# Minibinder design against 7,8-dihydroneopterin aldolase

This site on the Bacteroidota 7,8-dihydroneopterin aldolase mixed exposed hydrophobic side chains with lysines, arginine and polar groups. A helical binder had to cover the greasy surface without stranding the charges around it. All structures and outcomes here came from prediction, and none from experiment.

Target sequence: MITIELQQMVFYEHHGIYEEERRVMNSFEVNLSVSYMENNPVFERIADTISYVNLFKIVQEKMKEPVYLLEKICQGIILNIKHQYPTVSEIRISIYKLQAPIEHFVGKVGVTMHRSF

Starting binder: GSEEERAEEDRLFDEILELLDELERAVRRSGDPDARRIYDRLFEIIEEKFDSGSIEDWREAIRFLRELLRELQ

The two are predicted to dock like this:
Amino acid sequence: MITIELQQMVFYEHHGIYEEERRVMNSFEVNLSVSYMENNPVFERIADTISYVNLFKIVQEKMKEPVYLLEKICQGIILNIKHQYPTVSEIRISIYKLQAPIEHFVGKVGVTMHRSF
Amino acid sequence: GSEEERAEEDRLFDEILELLDELERAVRRSGDPDARRIYDRLFEIIEEKFDSGSIEDWREAIRFLRELLRELQ
């Protein structure tokens, strides 16, 4: 199994359930891993066609959509990756808010979503 | 939403993923360009409604996916 990783992608977007969160830009960190099987000559050619540039574009487009729960952004990214690359066997994505609106909290909060096919 | 609604949404998302994967394979096996066109259009509709759709919209999408899958089997 080979994994393509796009780690620590930073976006400045308007996401959150609170109205005041959606009025200002917040920093988000996205981590994406996409896995496929390599023990077939066809898979070696598939690895040449899975583009980390295109994976980044999928993430970028979904991150531009404000007002959504982070879980929904994760679901949309998974749905689009699996549709464009039907032979992927595993997708893992995490999205963190880097400025959590939680009193006295120092850290990041977010969601991780993982699916196998 | 409640915890029960969140759990139901997660289940429906997993079912949509499973049906789309199964349907894509069936469309690919058929070699039918009309089936491919219908599948791609259905995916566009599901994707457009995914962020804003209700649980009922997701259930309706599942019904359509199952119907198309039956037609290709």

Each candidate carried substitutions in the binder and was compared with the reference, the best design up to that point.

1. The first candidate had methionine in place of Phe43 and threonine in place of Glu47. On the binder's second helix, Phe43 had rested against target Leu79, Asn80 and His83, while Glu47 had salt-bridged target Lys62 and hydrogen-bonded to Asn80. Predicted binding was weaker. No reliable pose emerged, and losing either the ring or the charge could have been responsible.

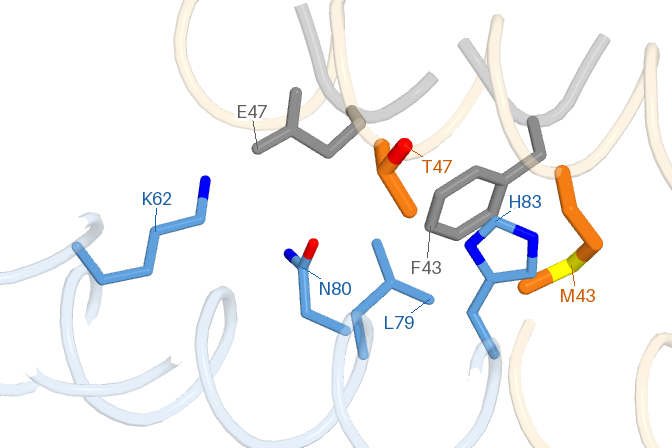
Methionine in place of Phe43 and threonine in place of Glu47 near target Lys62, Leu79, Asn80 and His83, with old side chains gray, new ones orange and target residues blue. In every panel, a dashed line is a polar contact in that particular model; the text goes by what most predictions agree on, which may be fewer bonds.

2. Phenylalanine went in place of both Arg6 and Leu17, and glutamate in place of Asp51. Arg6 had paired with target Glu71, and Asp51 with target Lys62. Leu17, on the first helix, had nestled among target Ile78, Leu79, Arg115 and Phe117. The candidate ranked far lower. Its placement was uncertain, and the three effects could not be separated.

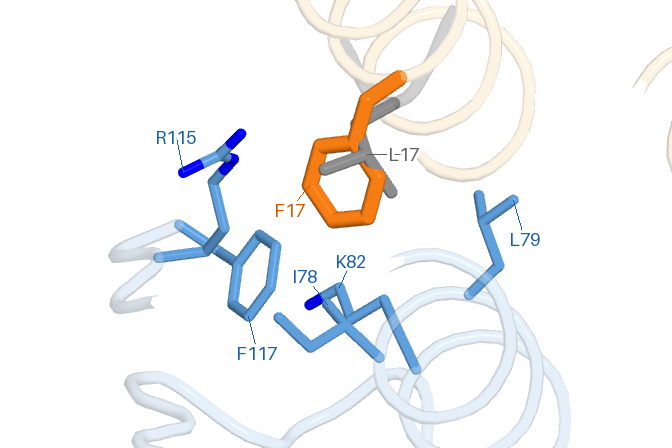
Phenylalanine in place of Leu17, with target Ile78, Leu79, Lys82, Arg115 and Phe117.

3. This candidate had glutamate in place of Asp40, which had grazed target His83, and threonine in place of Phe43, which had covered target Leu79, Asn80 and His83. It was predicted to bind much more weakly, with no dependable pose. Threonine was probably too small and polar to replace the ring, though it was not tested alone.

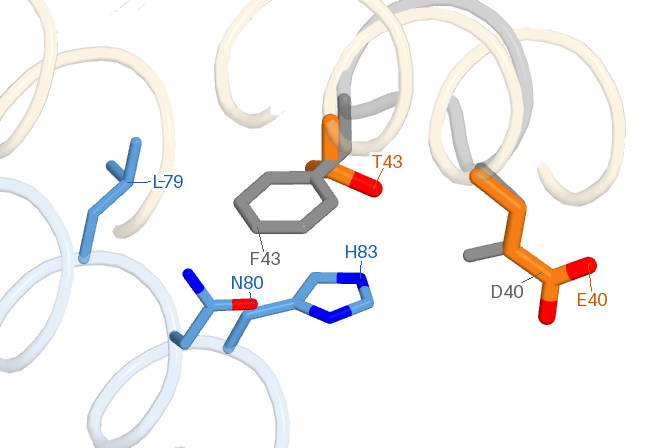
Glutamate in place of Asp40 and threonine in place of Phe43, overlaid on the reference pose near target Leu79, Asn80 and His83.

4. Glutamine was put in place of Asp10, which had brushed target Gln75, and glutamate in place of Asp21, which had salt-bridged target Lys82. The pair was expected to reduce affinity. Gln10 hydrogen-bonded to target Arg115, but Glu21 lay against Lys82 without the salt bridge, and binder Phe50 lost contact with target Leu79. The longer acid may have put its charge out of position.

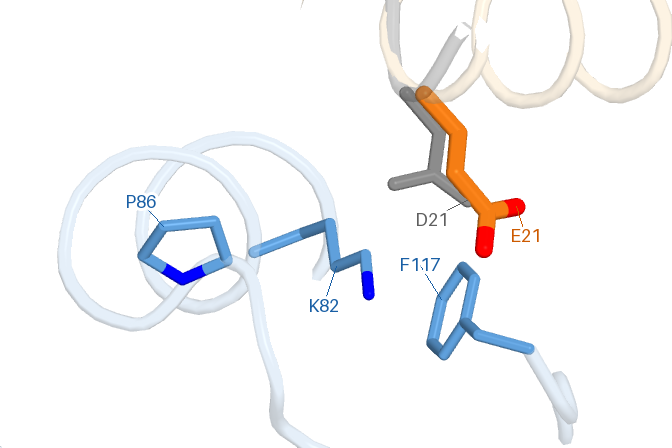
Glutamate in place of Asp21, with target Lys82, Pro86 and Phe117.

5. Alanine in place of Phe43 removed only the ring lying over target Leu79, Asn80 and His83. The candidate underperformed badly in silico and could not be docked with confidence. This single change suggested that the ring's broad contact anchored the second helix.

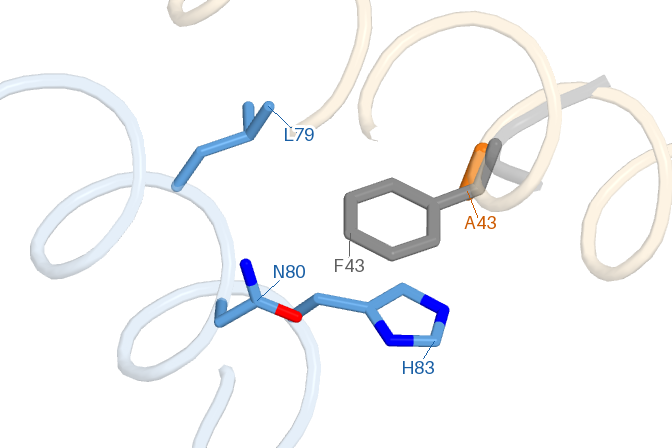
Alanine in place of Phe43, overlaid on the reference pose beside target Leu79, Asn80 and His83.

6. Isoleucine in place of Leu17 was combined with methionine in place of Phe43, altering two residues that had touched target Leu79. Predicted binding was far weaker, and the pose was unresolved. Both replacements were hydrophobic, so shape probably mattered at one or both positions.

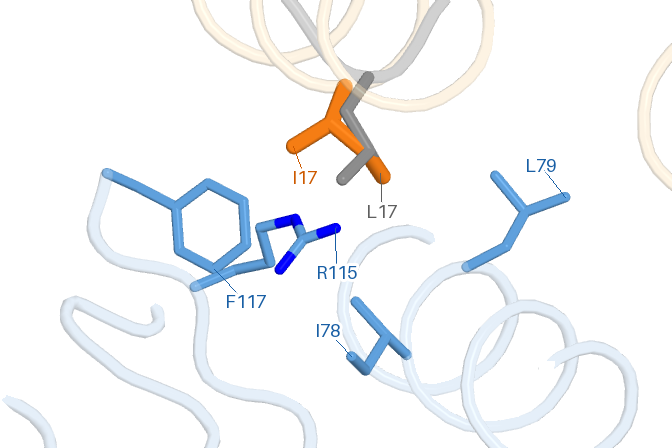
Isoleucine in place of Leu17, with target Ile78, Leu79, Arg115 and Phe117.

7. The substitutions were glutamine in place of Phe13, tyrosine in place of Phe43 and glutamate in place of Trp58. Phe13 had packed against target Gln75, Ile78 and Arg115, Phe43 against target Leu79, Asn80 and His83, and Trp58 had skimmed target Lys72 and Gln75. The candidate ranked much lower and lacked a credible pose. Each change added polarity, possibly at the cost of hydrophobic burial.

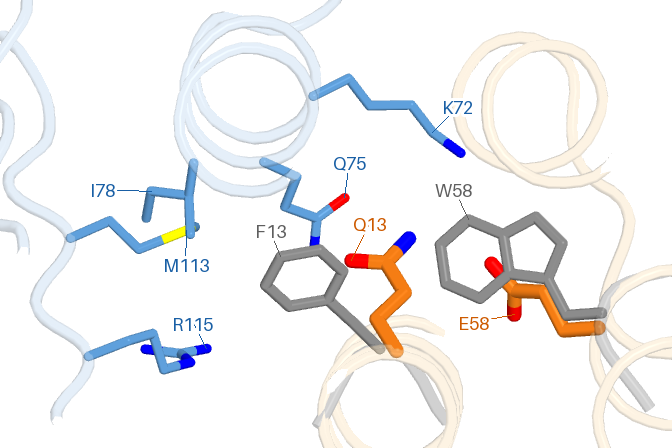
Glutamine in place of Phe13 and glutamate in place of Trp58, overlaid on the reference pose near target Lys72, Gln75, Ile78 and Arg115.

8. Valine in place of Leu20 shortened a side chain that had only just reached target Leu79. The ranking was essentially unchanged, and the reference stayed. Val20 kept the marginal contact, suggesting a peripheral position. Binder Arg28 gained a salt bridge to target Asp48 but also approached the like charge of target Arg45.

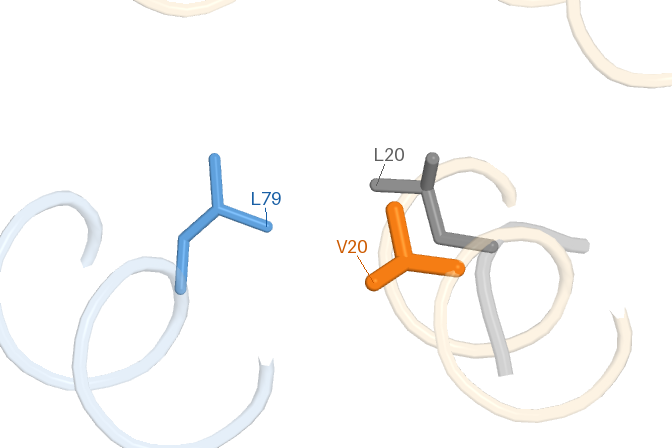
Valine in place of Leu20, beside target Leu79.

9. Phenylalanine in place of Leu17 was next tried alone, where leucine had met target Ile78, Leu79, Arg115 and Phe117. It was expected to reduce affinity sharply, and no trustworthy pose was found. The ring was probably too bulky for this spot, which could by itself have explained candidate 2.

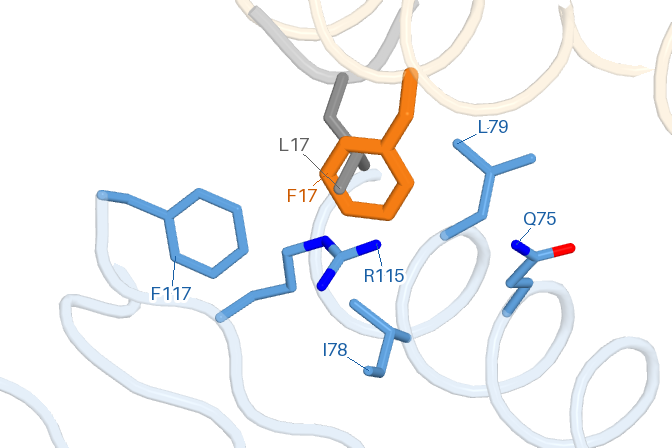
Phenylalanine in place of Leu17, among target Gln75, Ile78, Leu79, Arg115 and Phe117.

10. This candidate carried valine in place of Phe50, which had leaned on target Gln75 and Leu79, and proline in place of Gly53, a loop residue with no lasting target contact. It was predicted to bind more tightly and became the reference. Val50 kept both contacts and added target Gly76, while Pro53 met target Lys72. Binder Ile46 and Glu47 reached target Leu79, although binder Phe13 lost target Ile78. The smaller valine may have let the helix settle closer, but proline could also have contributed.

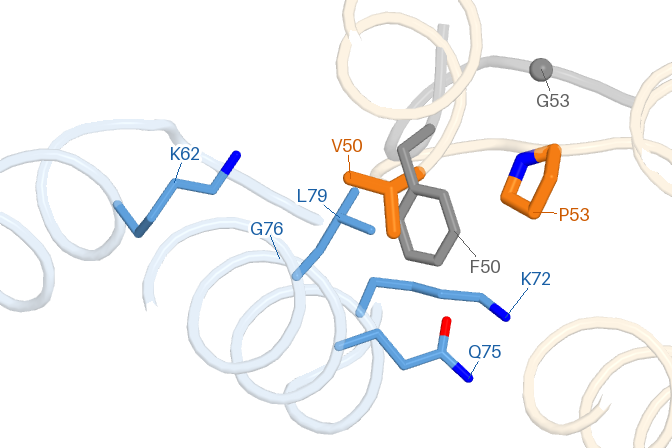
Valine in place of Phe50 and proline in place of Gly53, with target Lys62, Lys72, Gln75, Gly76 and Leu79.

11. Leucine went in place of Arg25, which had no stable target partner, and aspartate in place of Glu47, which had engaged target Lys62, Leu79 and Asn80. The candidate ranked far lower. With no reliable pose, contacts could not show which substitution mattered.

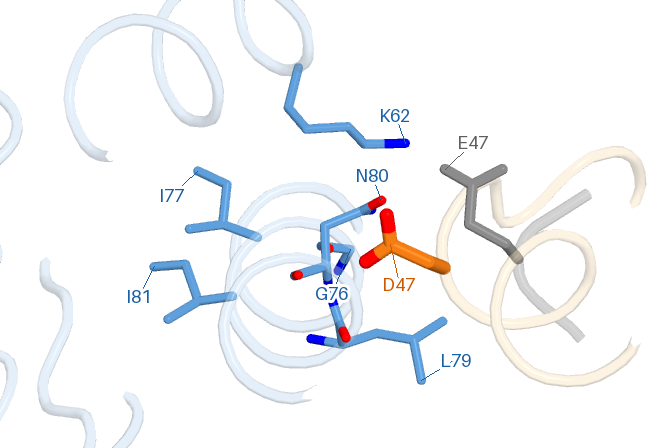
Aspartate in place of Glu47, overlaid on the reference pose near target Lys62, Leu79 and Asn80.

12. Tyrosine in place of Phe13, by then resting on target Gln75, accompanied serine in place of Phe43, still over target Leu79, Asn80 and His83. Predicted binding was much weaker and the placement doubtful. Given the alanine result, shrinking position 43 was probably enough, leaving tyrosine's effect unknown.

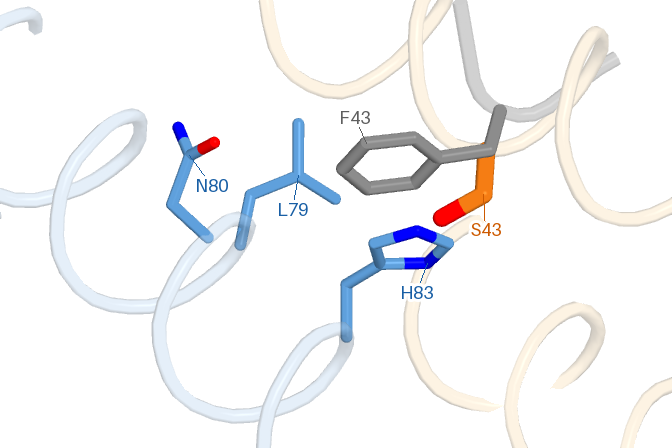
Serine in place of Phe43, overlaid on the reference pose by target Leu79, Asn80 and His83.

13. Asparagine in place of Phe13 was the sole substitution, exchanging the ring against target Gln75 for a small amide. It underperformed by a wide margin in silico, without a settled pose. The ring apparently supplied packing that a polar group could not.

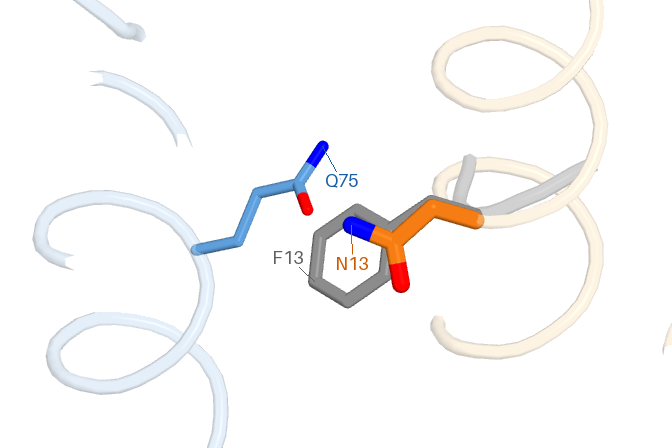
Asparagine in place of Phe13, overlaid on the reference pose at target Gln75.

14. The candidate had serine in place of Asp32, aspartate in place of Glu47 and glycine in place of Pro53. Asp32 had made no regular target contact, Glu47 had engaged target Lys62, Leu79 and Asn80, and Pro53 had touched target Lys72. It ranked higher, and all three changes were carried forward. Asp47 kept the Lys62 salt bridge and Asn80 hydrogen bond, Ser32 stayed clear, and Gly53 grazed Lys72. Binder Phe13 regained target Ile78 and Arg115, and the Val50 backbone hydrogen-bonded to Lys72, perhaps outweighing several lost contacts. Proline thus seemed dispensable, and aspartate alone an unlikely explanation for candidate 11.

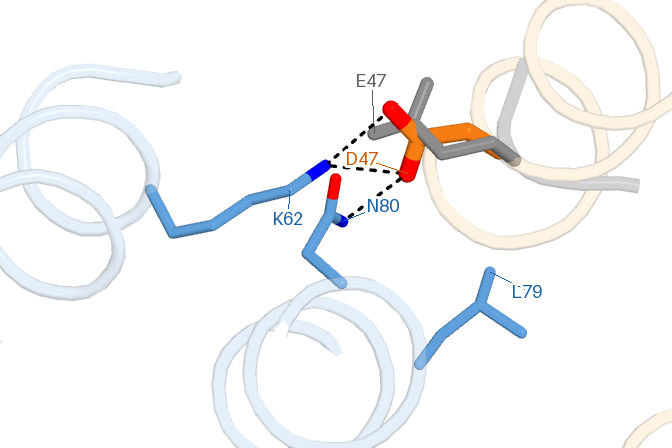
Aspartate in place of Glu47, with target Lys62, Leu79 and Asn80.

15. Serine was put in place of Asp14, valine in place of Tyr39 and isoleucine in place of Asp51. Asp14 had salt-bridged target Arg115, Tyr39 had lain against target His83, and Asp51 had sat near the like-charged target Glu65. The set was expected to reduce affinity greatly and yielded no convincing pose. Losing the ion pair and aromatic contact may have outweighed any relief of repulsion.

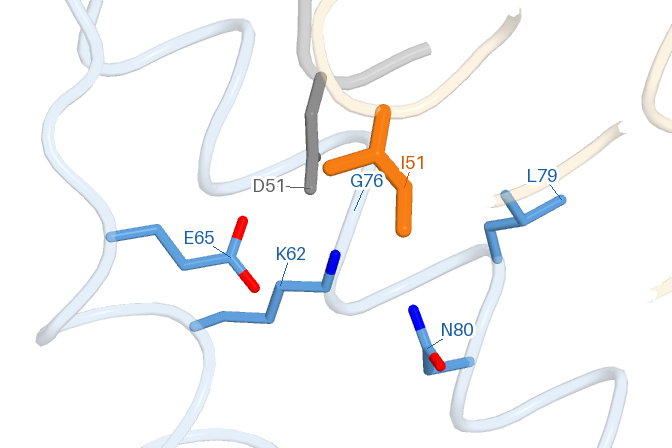
Isoleucine in place of Asp51, overlaid on the reference pose near target Lys62, Glu65 and Asn80.

16. Arginine in place of Ser52 put a long cation at the end of the second helix, where serine had made no consistent target contact. The candidate outperformed the reference in silico and replaced it. Arg52 formed a salt bridge with target Glu65, the likely source of the gain.

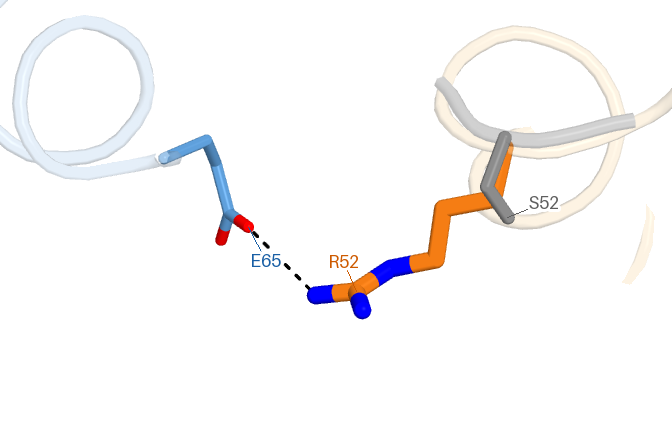
Arginine in place of Ser52, with target Glu65.

17. Glutamine went in place of Arg28, which had brushed target Pro86 and Thr87, and asparagine in place of Asp51, which in this reference had paired with target Lys62. The candidate was predicted to bind more weakly. Gln28 made no sustained contact, and Asn51 hydrogen-bonded to target Glu65, while binder Arg52 lost its bridge to that residue. Trading two ion pairs for one hydrogen bond was probably unfavorable.

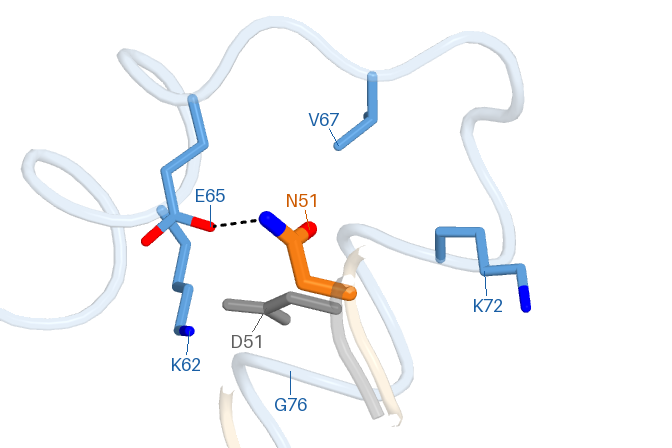
Asparagine in place of Asp51, with target Lys62, Glu65, Val67 and Lys72.

18. This candidate had leucine in place of Arg6, by then without a steady target partner, and isoleucine in place of Asp51, the partner of target Lys62. It ranked much lower. The pose shifted: Leu6 skimmed target Leu69 and Lys72, while Ile51 touched target Asn80 and made a backbone hydrogen bond to Lys62. Binder Asp10 lost its bridge to target Arg115, and binder Asp47 its bond to Asn80. New hydrophobic contacts apparently did not repay the polar losses.

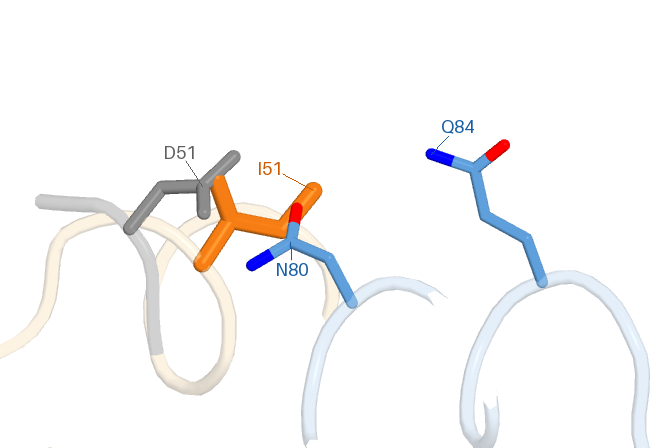
Isoleucine in place of Asp51 near target Asn80 and Gln84, with the old binder overlaid on the new pose.

The best design was candidate 16, which ranked far above the start and had a confidently predicted interface. It retained Ser32, Asp47, Val50 and Arg52.

Final binder: GSEEERAEEDRLFDEILELLDELERAVRRSGSPDARRIYDRLFEIIDEKVDRGSIEDWREAIRFLRELLRELQ

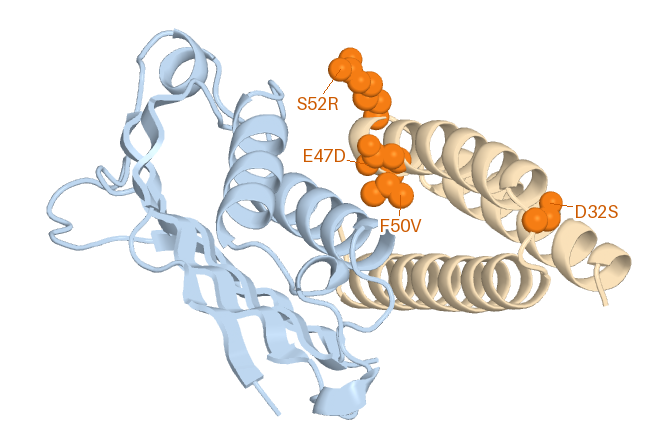
The final complex, with the target pale blue, the binder pale orange and side chains differing from the start as orange spheres.

The predictions favored a closely fitted hydrophobic center over target Ile78 and Leu79, carried by binder Phe13, Leu17 and Phe43. Compact valine suited binder position 50, although it was never introduced alone. Around this center, they favored complementary charges: binder Asp10 and Asp14 for target Arg115, Asp21 for target Lys82, Asp47 and Asp51 for target Lys62, and Arg52 for target Glu65.

Single substitutions argued against a small polar residue at binder position 13, an aromatic ring at 17 and truncation at 43. Lengthening Asp21 or replacing Asp51 also looked best avoided, though that evidence came only from combined substitutions.